# A minibinder against a hemerythrin family protein

The surface this binder covered was mostly helical, with small and hydrophobic side chains in the middle, charged ones around the rim and a short loop at one edge. It belonged to a hemerythrin family protein from Rhodospirillales. All structures and effects described here were predicted by computation and assessed at the interface, not measured.

Target sequence: MRAKLDWEAWSDDLSVGIAAIDDDHRGILDLIAHLHEAYDSDHGTDAVRLAVGRIAAYAETHFQREERMLLLAGYPYLIQHRARHDAFRAYVANIVMGASPLPEVGELLSWLVDWWVGHIGTEDKQYRDHVQSRPDAVAAIDS

Starting binder, 88 residues: MSLEKEFLELLAELFAKIIEAVEKNPEIREDLIKFAKKNGGKVLTSVENLEHVKELLEIFEKNESEENKERIEILKKLVELRKKIEAQ

Predicted structure:
């Protein structure tokens, strides 16, 4: 059964104006697109497990980079922002550690796309002006 | 490829194999859940330092089987990569 997901690729509308963060976001959305292709091509459960594993590993690196930037910038809503990341962490951890079964791929794709596009397009844009006023915080994550 | 990227690619492979392992042998699930809870429910942050990678290796060594040999080998590689990253 094929997913009915209208996947959207990266667009410049998703940019937060910080190259390292935009690279993270672009990479994660590409990994979700590869999961969609694996599902459409009927490449099997091994391909889905690997896609989930990659999304989990790369998302965490991104979360730590972003949270460190927001901490260094003194972003006043860091706790709320981290809570959004924790929702993703919990969802993925339940799959990886077997507390929840691997979802049907269509449901997994829908959740991942909604979470990531919504998070980038709303919550990550909210910190843009604050972080841009703190170029030292941006410089700290570029290295 | 940076050492950090090499670590993440191998970690992604490990996570895929953990999903498969729990599907086949649910008995290891409790140890993995305890490992995650010990680290604030954040499985991914718990493999960022050498101590946590070694703890994950111990879980799979404790449950020795032919099915776990590949996962143990990946974890040993992750330990060595983590050591190199932290030596930088």
């Amino acid at each position: 059964m094929r997913a009915k997901l209208d996947w959207e690729a990266w667009s410049d509308d998703l940019s937060v104006g910080i190259a390292a963060i935009d690279d993270d976001h672009r990479g994660i959305l590409d990994l979700i697109a590869h999961l969609h292709e694996a599902y459409d091509s009927d490449h099997g459960t091994d391909a889905v497990r690997l896609a989930v594993g990659r999304i989990a590993a790369y998302a965490e690196t991104h979360f730590q980079r972003e949270e460190r930037m927001l901490l260094l910038a003194g972003y006043p809503y860091l706790i709320q922002h981290r809570a959004r990341h924790d929702a993703f962490r919990a969802y993925v951890a339940n799959i990886v550690m077997g507390a929840s079964p691997l979802p049907e791929v269509g449901e997994l794709l829908s959740w991942l796309v909604d979470w990531w596009v919504g998070h980038i397009g709303t919550e990550d844009k909210q910190y843009r002006d604050h972080v841009q006023s703190r170029p030292d915080a941006v410089a700290a994550i570029d290295s | 490829m940076s050492l950090e990227k090499e670590f993440l690619e191998l970690l992604a492979e490990l996570f895929a194999k953990i999903i498969e392992a729990v599907e086949k042998n649910p008995e290891i699930r409790e140890d993995l859940i305890k490992f995650a809870k010990k680290n604030g429910g954040k499985v991914l942050t718990s493999v960022e330092n050498l101590e946590h990678v070694k703890e994950l290796l111990e879980i799979f060594e404790k449950n020795e089987s032919e099915e776990n040999k590949e996962r143990i080998e990946i974890l040993k590689k992750l330990v060595e990569l983590r050591k190199k990253i932290e030596a930088q």

The binder's first helix lay across the site, with F15 and I19 meeting at target V96 and with E9 and E23 pairing with target R54 and R49. Its second and third helices reached target M97. Each design was compared with the baseline, the best binder up to that point.

## Design 1: E9I, V43I, V53L

Consider E9I, V43I and V53L, which left predicted affinity about where it was. Binder I9 gave up the salt bridge to target R54 and the hydrogen bond to Y58, suggesting that neither was indispensable. Binder I43 packed against target A93 and M97 as the valine had, and binder position 53 stayed out of contact. The starting binder remained the baseline.

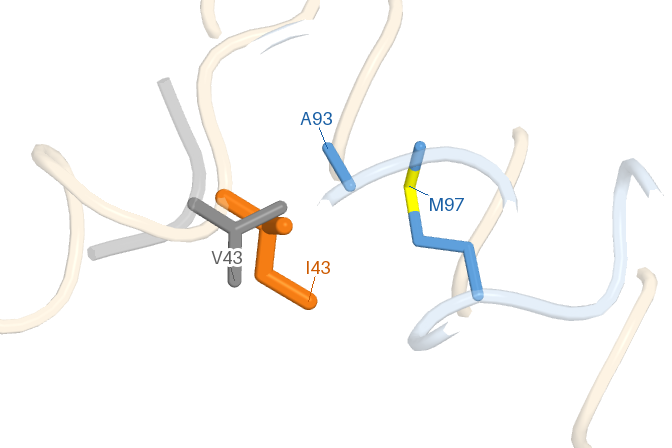
V43I beside target A93 and M97, with the old side chain gray, the new one orange and target residues blue. These views use one predicted model apiece and draw its polar contacts as dashes; the discussion ignores those that don't recur across predictions.

## Design 2: E9Y, L32K, L44N

When E9Y, L32K and L44N were combined, modelled binding worsened sharply. The binder shifted, and no new side chain held a steady contact. Besides the polar links of E9, it lost L32's packing on target M97 and L44's on target A56 and E60. Putting polar groups in place of both leucines probably cost useful hydrophobic contact.

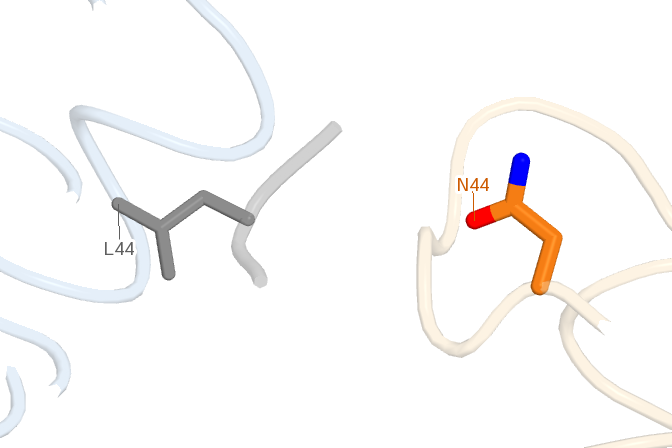
L44N, with the old binder laid onto the new pose and no target residue near enough to draw.

## Design 3: F15M, E20S, K42Q

The F15M, E20S, K42Q variant was predicted to be a much weaker binder. It could not be placed reliably, so only the old contacts offered clues. Binder F15 had covered target G53, A56, A57 and V96, a low patch suited to a broad ring. Binder E20 had touched target R49, and K42 had paired with target D86.

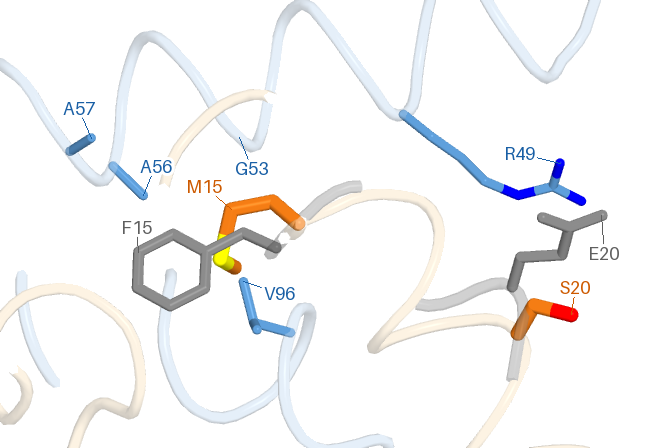
F15M and E20S laid onto the earlier pose, near target R49, G53, A56, A57 and V96.

## Design 4: V22T, R29Q, L44V

With V22T, R29Q and L44V introduced, predicted affinity rose. Binder T22 kept target M97 and added G98, while Q29 preserved the hydrogen bond to the G98 backbone and also packed against it. The shorter V44 lost steady contact. Elsewhere, binder I33 reached target G98 and A99, and E20 formed a salt bridge with target R49.

A closer fit around the target's loop may explain the gain, though no single mutation could be credited. All three entered the baseline.

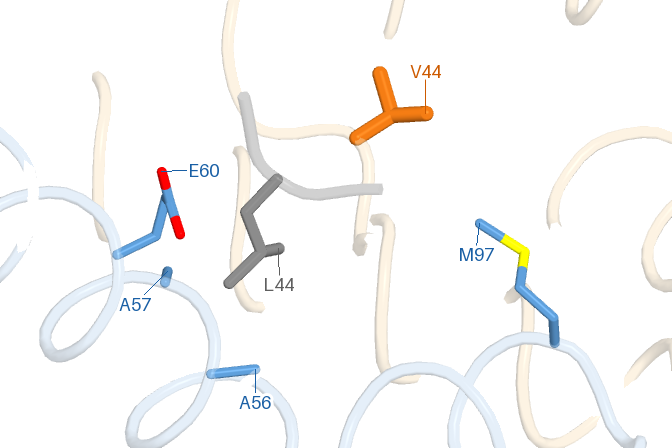
L44V with target A56, A57, E60 and M97.

## Design 5: A12H, A16E, I33T

The A12H, A16E, I33T variant performed far worse than the baseline in the predictions, and its pose was uncertain. The binder's alanines had sat against the target helix, A12 at G53 and R54, A16 at R49 and L50, where larger residues may not fit. I33T also shortened the side chain lying on the target's loop.

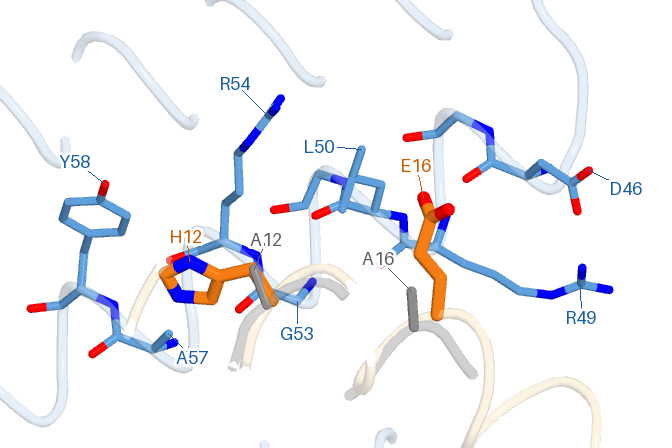
A12H and A16E laid onto the earlier pose, facing target residues including R49, L50, G53 and R54.

## Design 6: E13P, E23R, I33L

Following E13P, E23R and I33L, predicted binding was greatly reduced. No dependable pose emerged. Binder E13 had only grazed target L50, but proline could have distorted the first helix, and E23R replaced a salt-bridge partner of target R49 with a like charge. The milder I33L could not be judged separately.

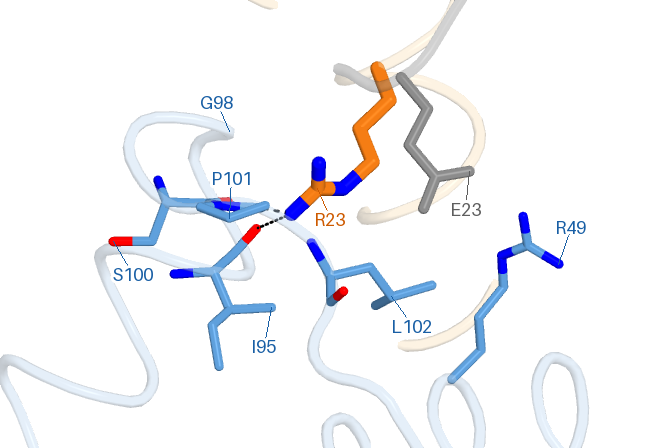
E23R with target R49, I95, G98 and S100 to L102.

## Design 7: I19A, E20A, G41L

Consider I19A, E20A and G41L, which lowered predicted affinity steeply. Binder A19 still touched target R49 and V96 but no longer reached V52 or I95, and A20 lost the R49 salt bridge. Binder L41 packed on target A93 and M97, where glycine had made only glancing contacts, but this apparently could not compensate for a thinner hydrophobic centre and the missing charge pair.

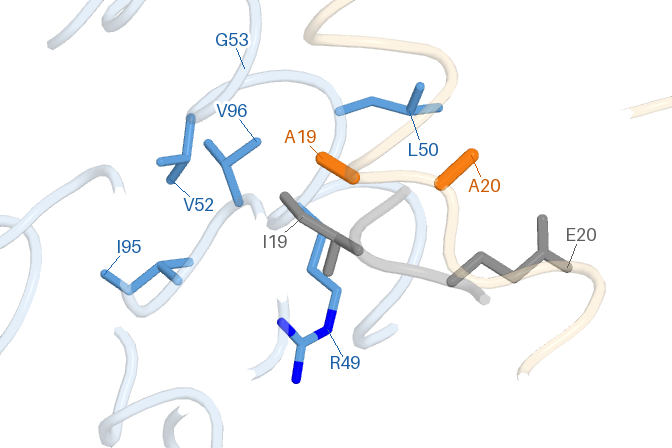
I19A and E20A facing target R49, L50, V52, G53, I95 and V96.

## Design 8: E23Q, Q29I, V43W

For E23Q, Q29I and V43W, modelled binding deteriorated badly. The binder's placement was unclear. Its Q23 lacked the charge that had paired with target R49, I29 could not hydrogen bond to target G98 through its side chain, and tryptophan may have been too bulky beside target A93.

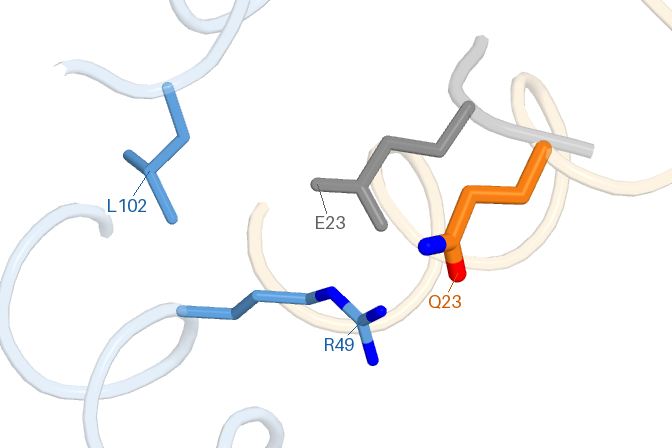
E23Q laid onto the earlier pose, near target R49 and L102.

## Design 9: E20R, Q29N, L32F

The E20R, Q29N, L32F variant was expected to bind far more weakly. Binder R20 gained a salt bridge to target D46 but now faced R49 with a like charge. The shorter N29 lost the hydrogen bond to target G98. Although F32 still packed on target M97, binder I33 came off the loop, so the new salt bridge seemed a poor exchange.

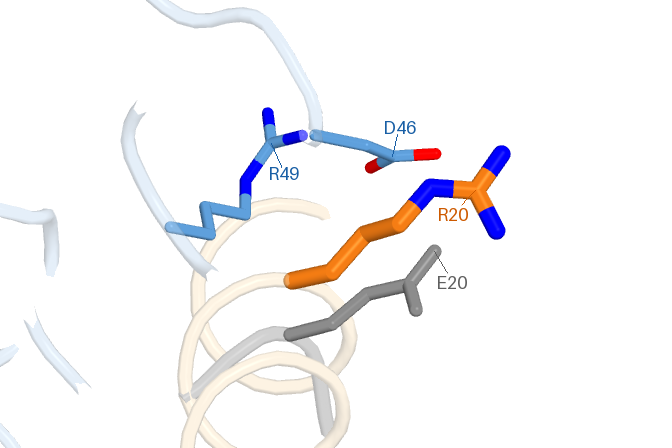
E20R with target D46 and R49.

## Design 10: L8M, E9R, I33F

With L8M, E9R and I33F introduced, computed affinity fell. Binder M8 retained target T61 but lost A57 and Y58, and R9 made no steady contact. Binder F33 kept target A99 and traded G98 for M97. The salt bridge from binder E20 to target R49 also disappeared, suggesting that the first helix sat less snugly.

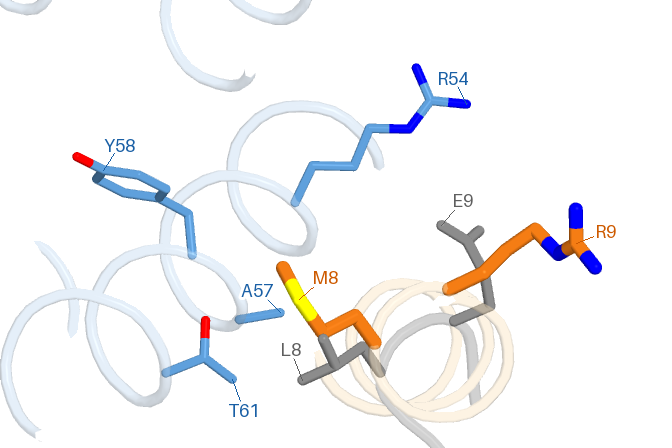
L8M and E9R with target R54, A57, Y58 and T61.

## Design 11: E4L, F15L, I19W

The E4L, F15L, I19W variant fared far worse than the baseline in the model and had no trustworthy pose. Binder E4 had made no steady contact, which pointed to the two residues meeting at target V96. Both stayed hydrophobic, but one shrank and the other grew, so shape probably mattered here.

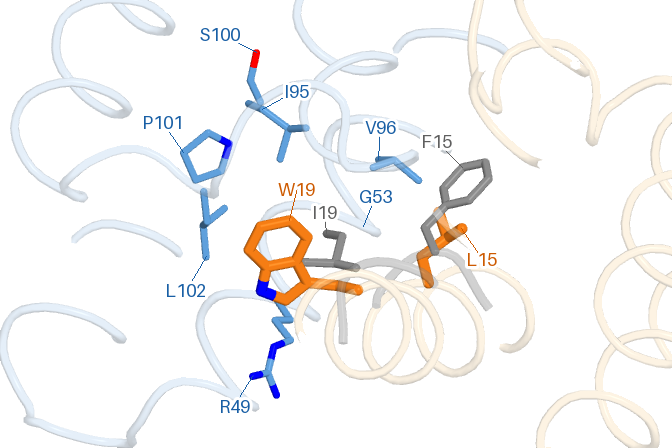
I19W and F15L laid onto the earlier pose, near target residues including R49, G53, I95 and V96.

## Design 12: I19A, T22P, V43F

Following I19A, T22P and V43F, expected binding dropped markedly. The pose was again unresolved. Alanine trimmed the binder's central isoleucine, proline threatened its helix beside target M97 and G98, and phenylalanine added bulk at target A93. Any of these could have contributed.

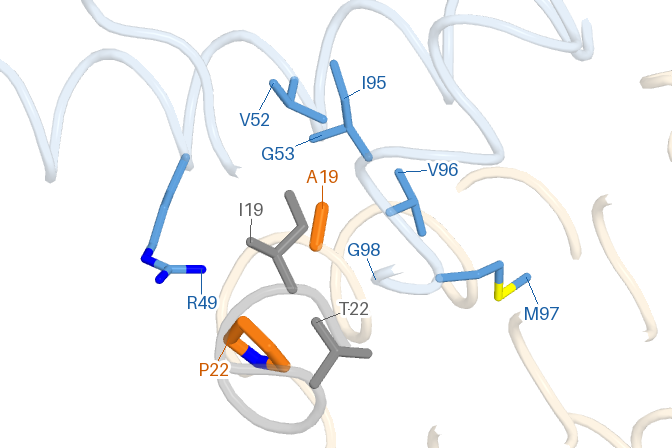
I19A and T22P with target R49, V52, G53 and I95 to G98.

## Design 13: A36K, K37E, G41D

Consider A36K, K37E and G41D, which raised predicted affinity. Binder A36 had touched only target M97, whereas lysine also lay along A93 and N94 and hydrogen bonded to N94, using both its hydrocarbon stem and its polar tip. Binder D41 turned glancing contacts with target R89, A90 and A93 into steady packing, its acid plausibly suiting the nearby arginine. Position 37 stayed out of contact.

The wider coverage of this target helix offered a likely explanation, and all three mutations joined the baseline.

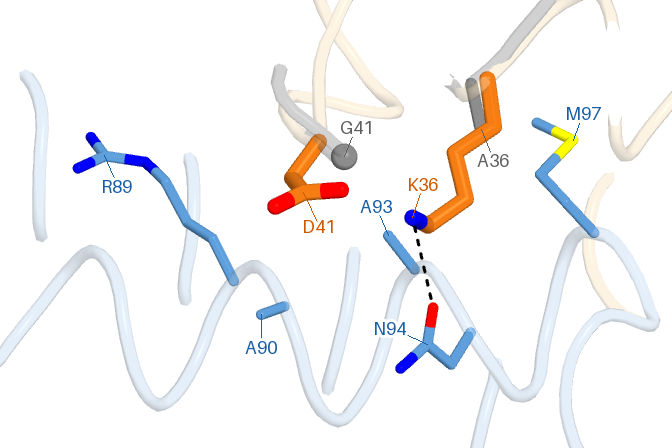
A36K and G41D against target R89, A90, A93, N94 and M97.

## Design 14: E9L, E20L, Q29N

With E9L, E20L and Q29N together, modelled binding worsened greatly. The binder shifted, losing L9's former links to target R54 and Y58. Binder L20 touched target R49 without a charge to pair with it, and N29 again seemed too short to hydrogen bond to target G98.

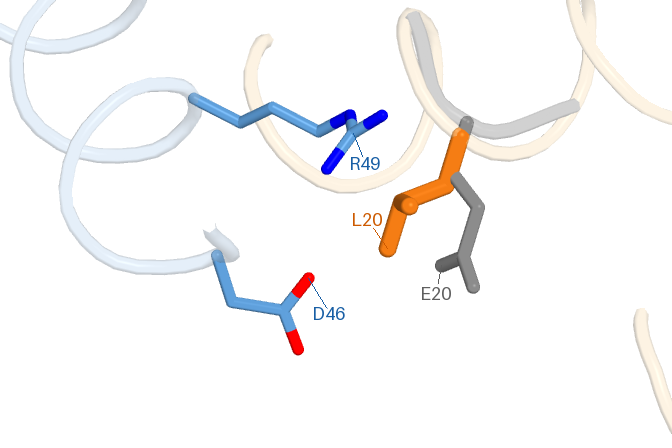
E20L with target D46 and R49.

## Design 15: E9V, E20Q, F35W

The E9V, E20Q, F35W variant was a far weaker binder by prediction. Its position could not be established. It removed the acids paired with target R54 and R49 and enlarged a ring resting on target M97. Since design 1 had tolerated losing E9, the other two mutations were the likelier causes.

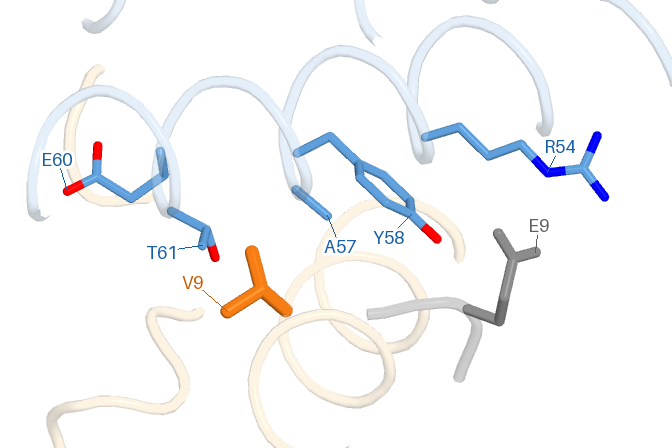
E9V laid onto the earlier pose, near target R54, A57, Y58, E60 and T61.

## Design 16: K5Y, E20Q, K36I

With K5Y, E20Q and K36I introduced, predicted affinity fell a long way. Binder Y5 merely brushed target Y58, as lysine had. Q20 touched target R49 without a salt bridge, while I36 kept only target M97 and lost the N94 hydrogen bond. Binder D41 also let go of target R89 and A93, undoing much of design 13's added coverage.

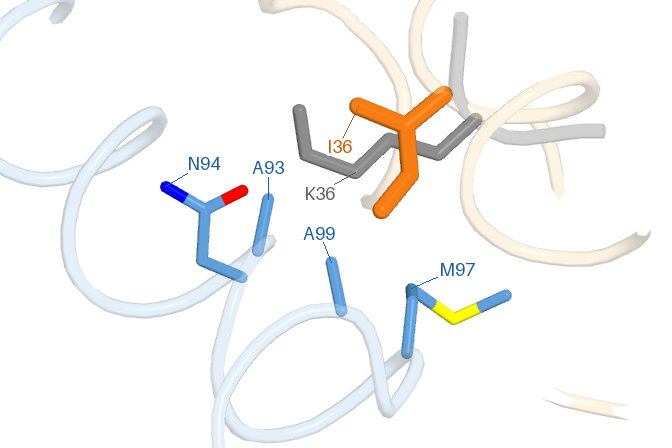
K36I with target A93, N94, M97 and A99.

## Design 17: L8E, T22P, I33S

The L8E, T22P, I33S variant performed far worse than the baseline in the calculations. Binder E8 kept target A57 and Y58 but lost T61. Neither P22 nor S33 held a steady contact, so the binder had largely released the target's loop, probably a substantial part of the cost.

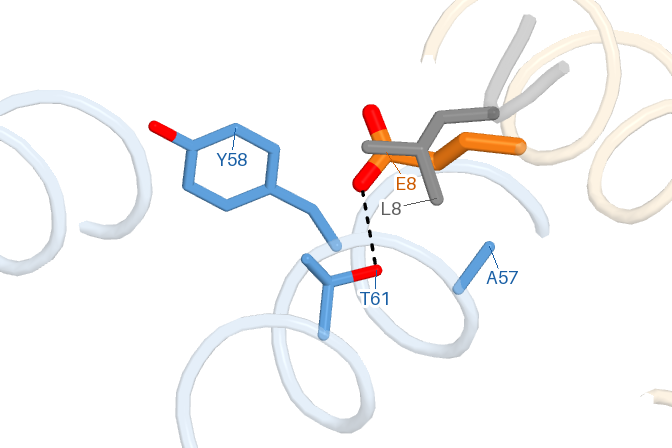
L8E with target A57, Y58 and T61.

## What this target wants

Design 13 was the best overall, carrying V22T, R29Q, A36K, K37E, G41D and L44V. Its interface was modelled with confidence, and it was predicted to bind far better than the starting binder.

Final binder: MSLEKEFLELLAELFAKIIEATEKNPEIQEDLIKFKEKNGDKVVTSVENLEHVKELLEIFEKNESEENKERIEILKKLVELRKKIEAQ

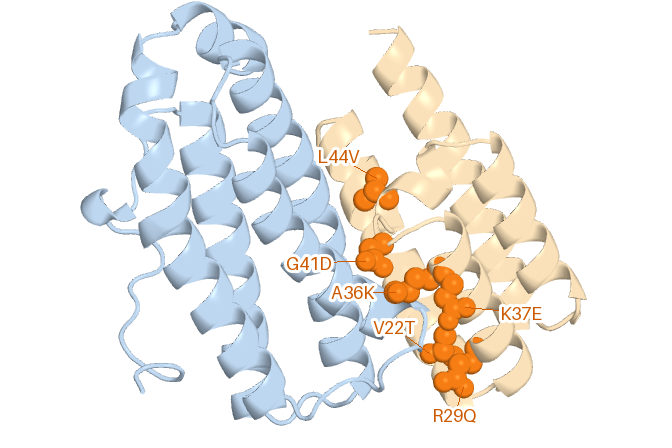
The final complex, with the target pale blue, the binder pale orange and the mutated side chains as orange spheres.

Because mutations came in threes, preferences at single positions remained inferences. The predictions favored a closely fitted first helix in the binder: L8 at target A57, Y58 and T61, small alanines at 12 and 16, and F15 and I19 over the patch around target V96. They favored acids at binder positions 20 and 23 facing target R49, while E9 appeared more negotiable.

Around target M97 and the following loop, they favored binder T22, hydrophobic L32, I33 and F35, and a polar residue at 29 long enough to reach the G98 backbone. Binder K36 and D41 extended the interface along target R89 to N94, with valine or isoleucine at 43.

The predictions argued against prolines in the binder's first helix, resizing its central hydrophobic residues, aromatic bulk at 43, and neutralizing or reversing the charges facing target R49.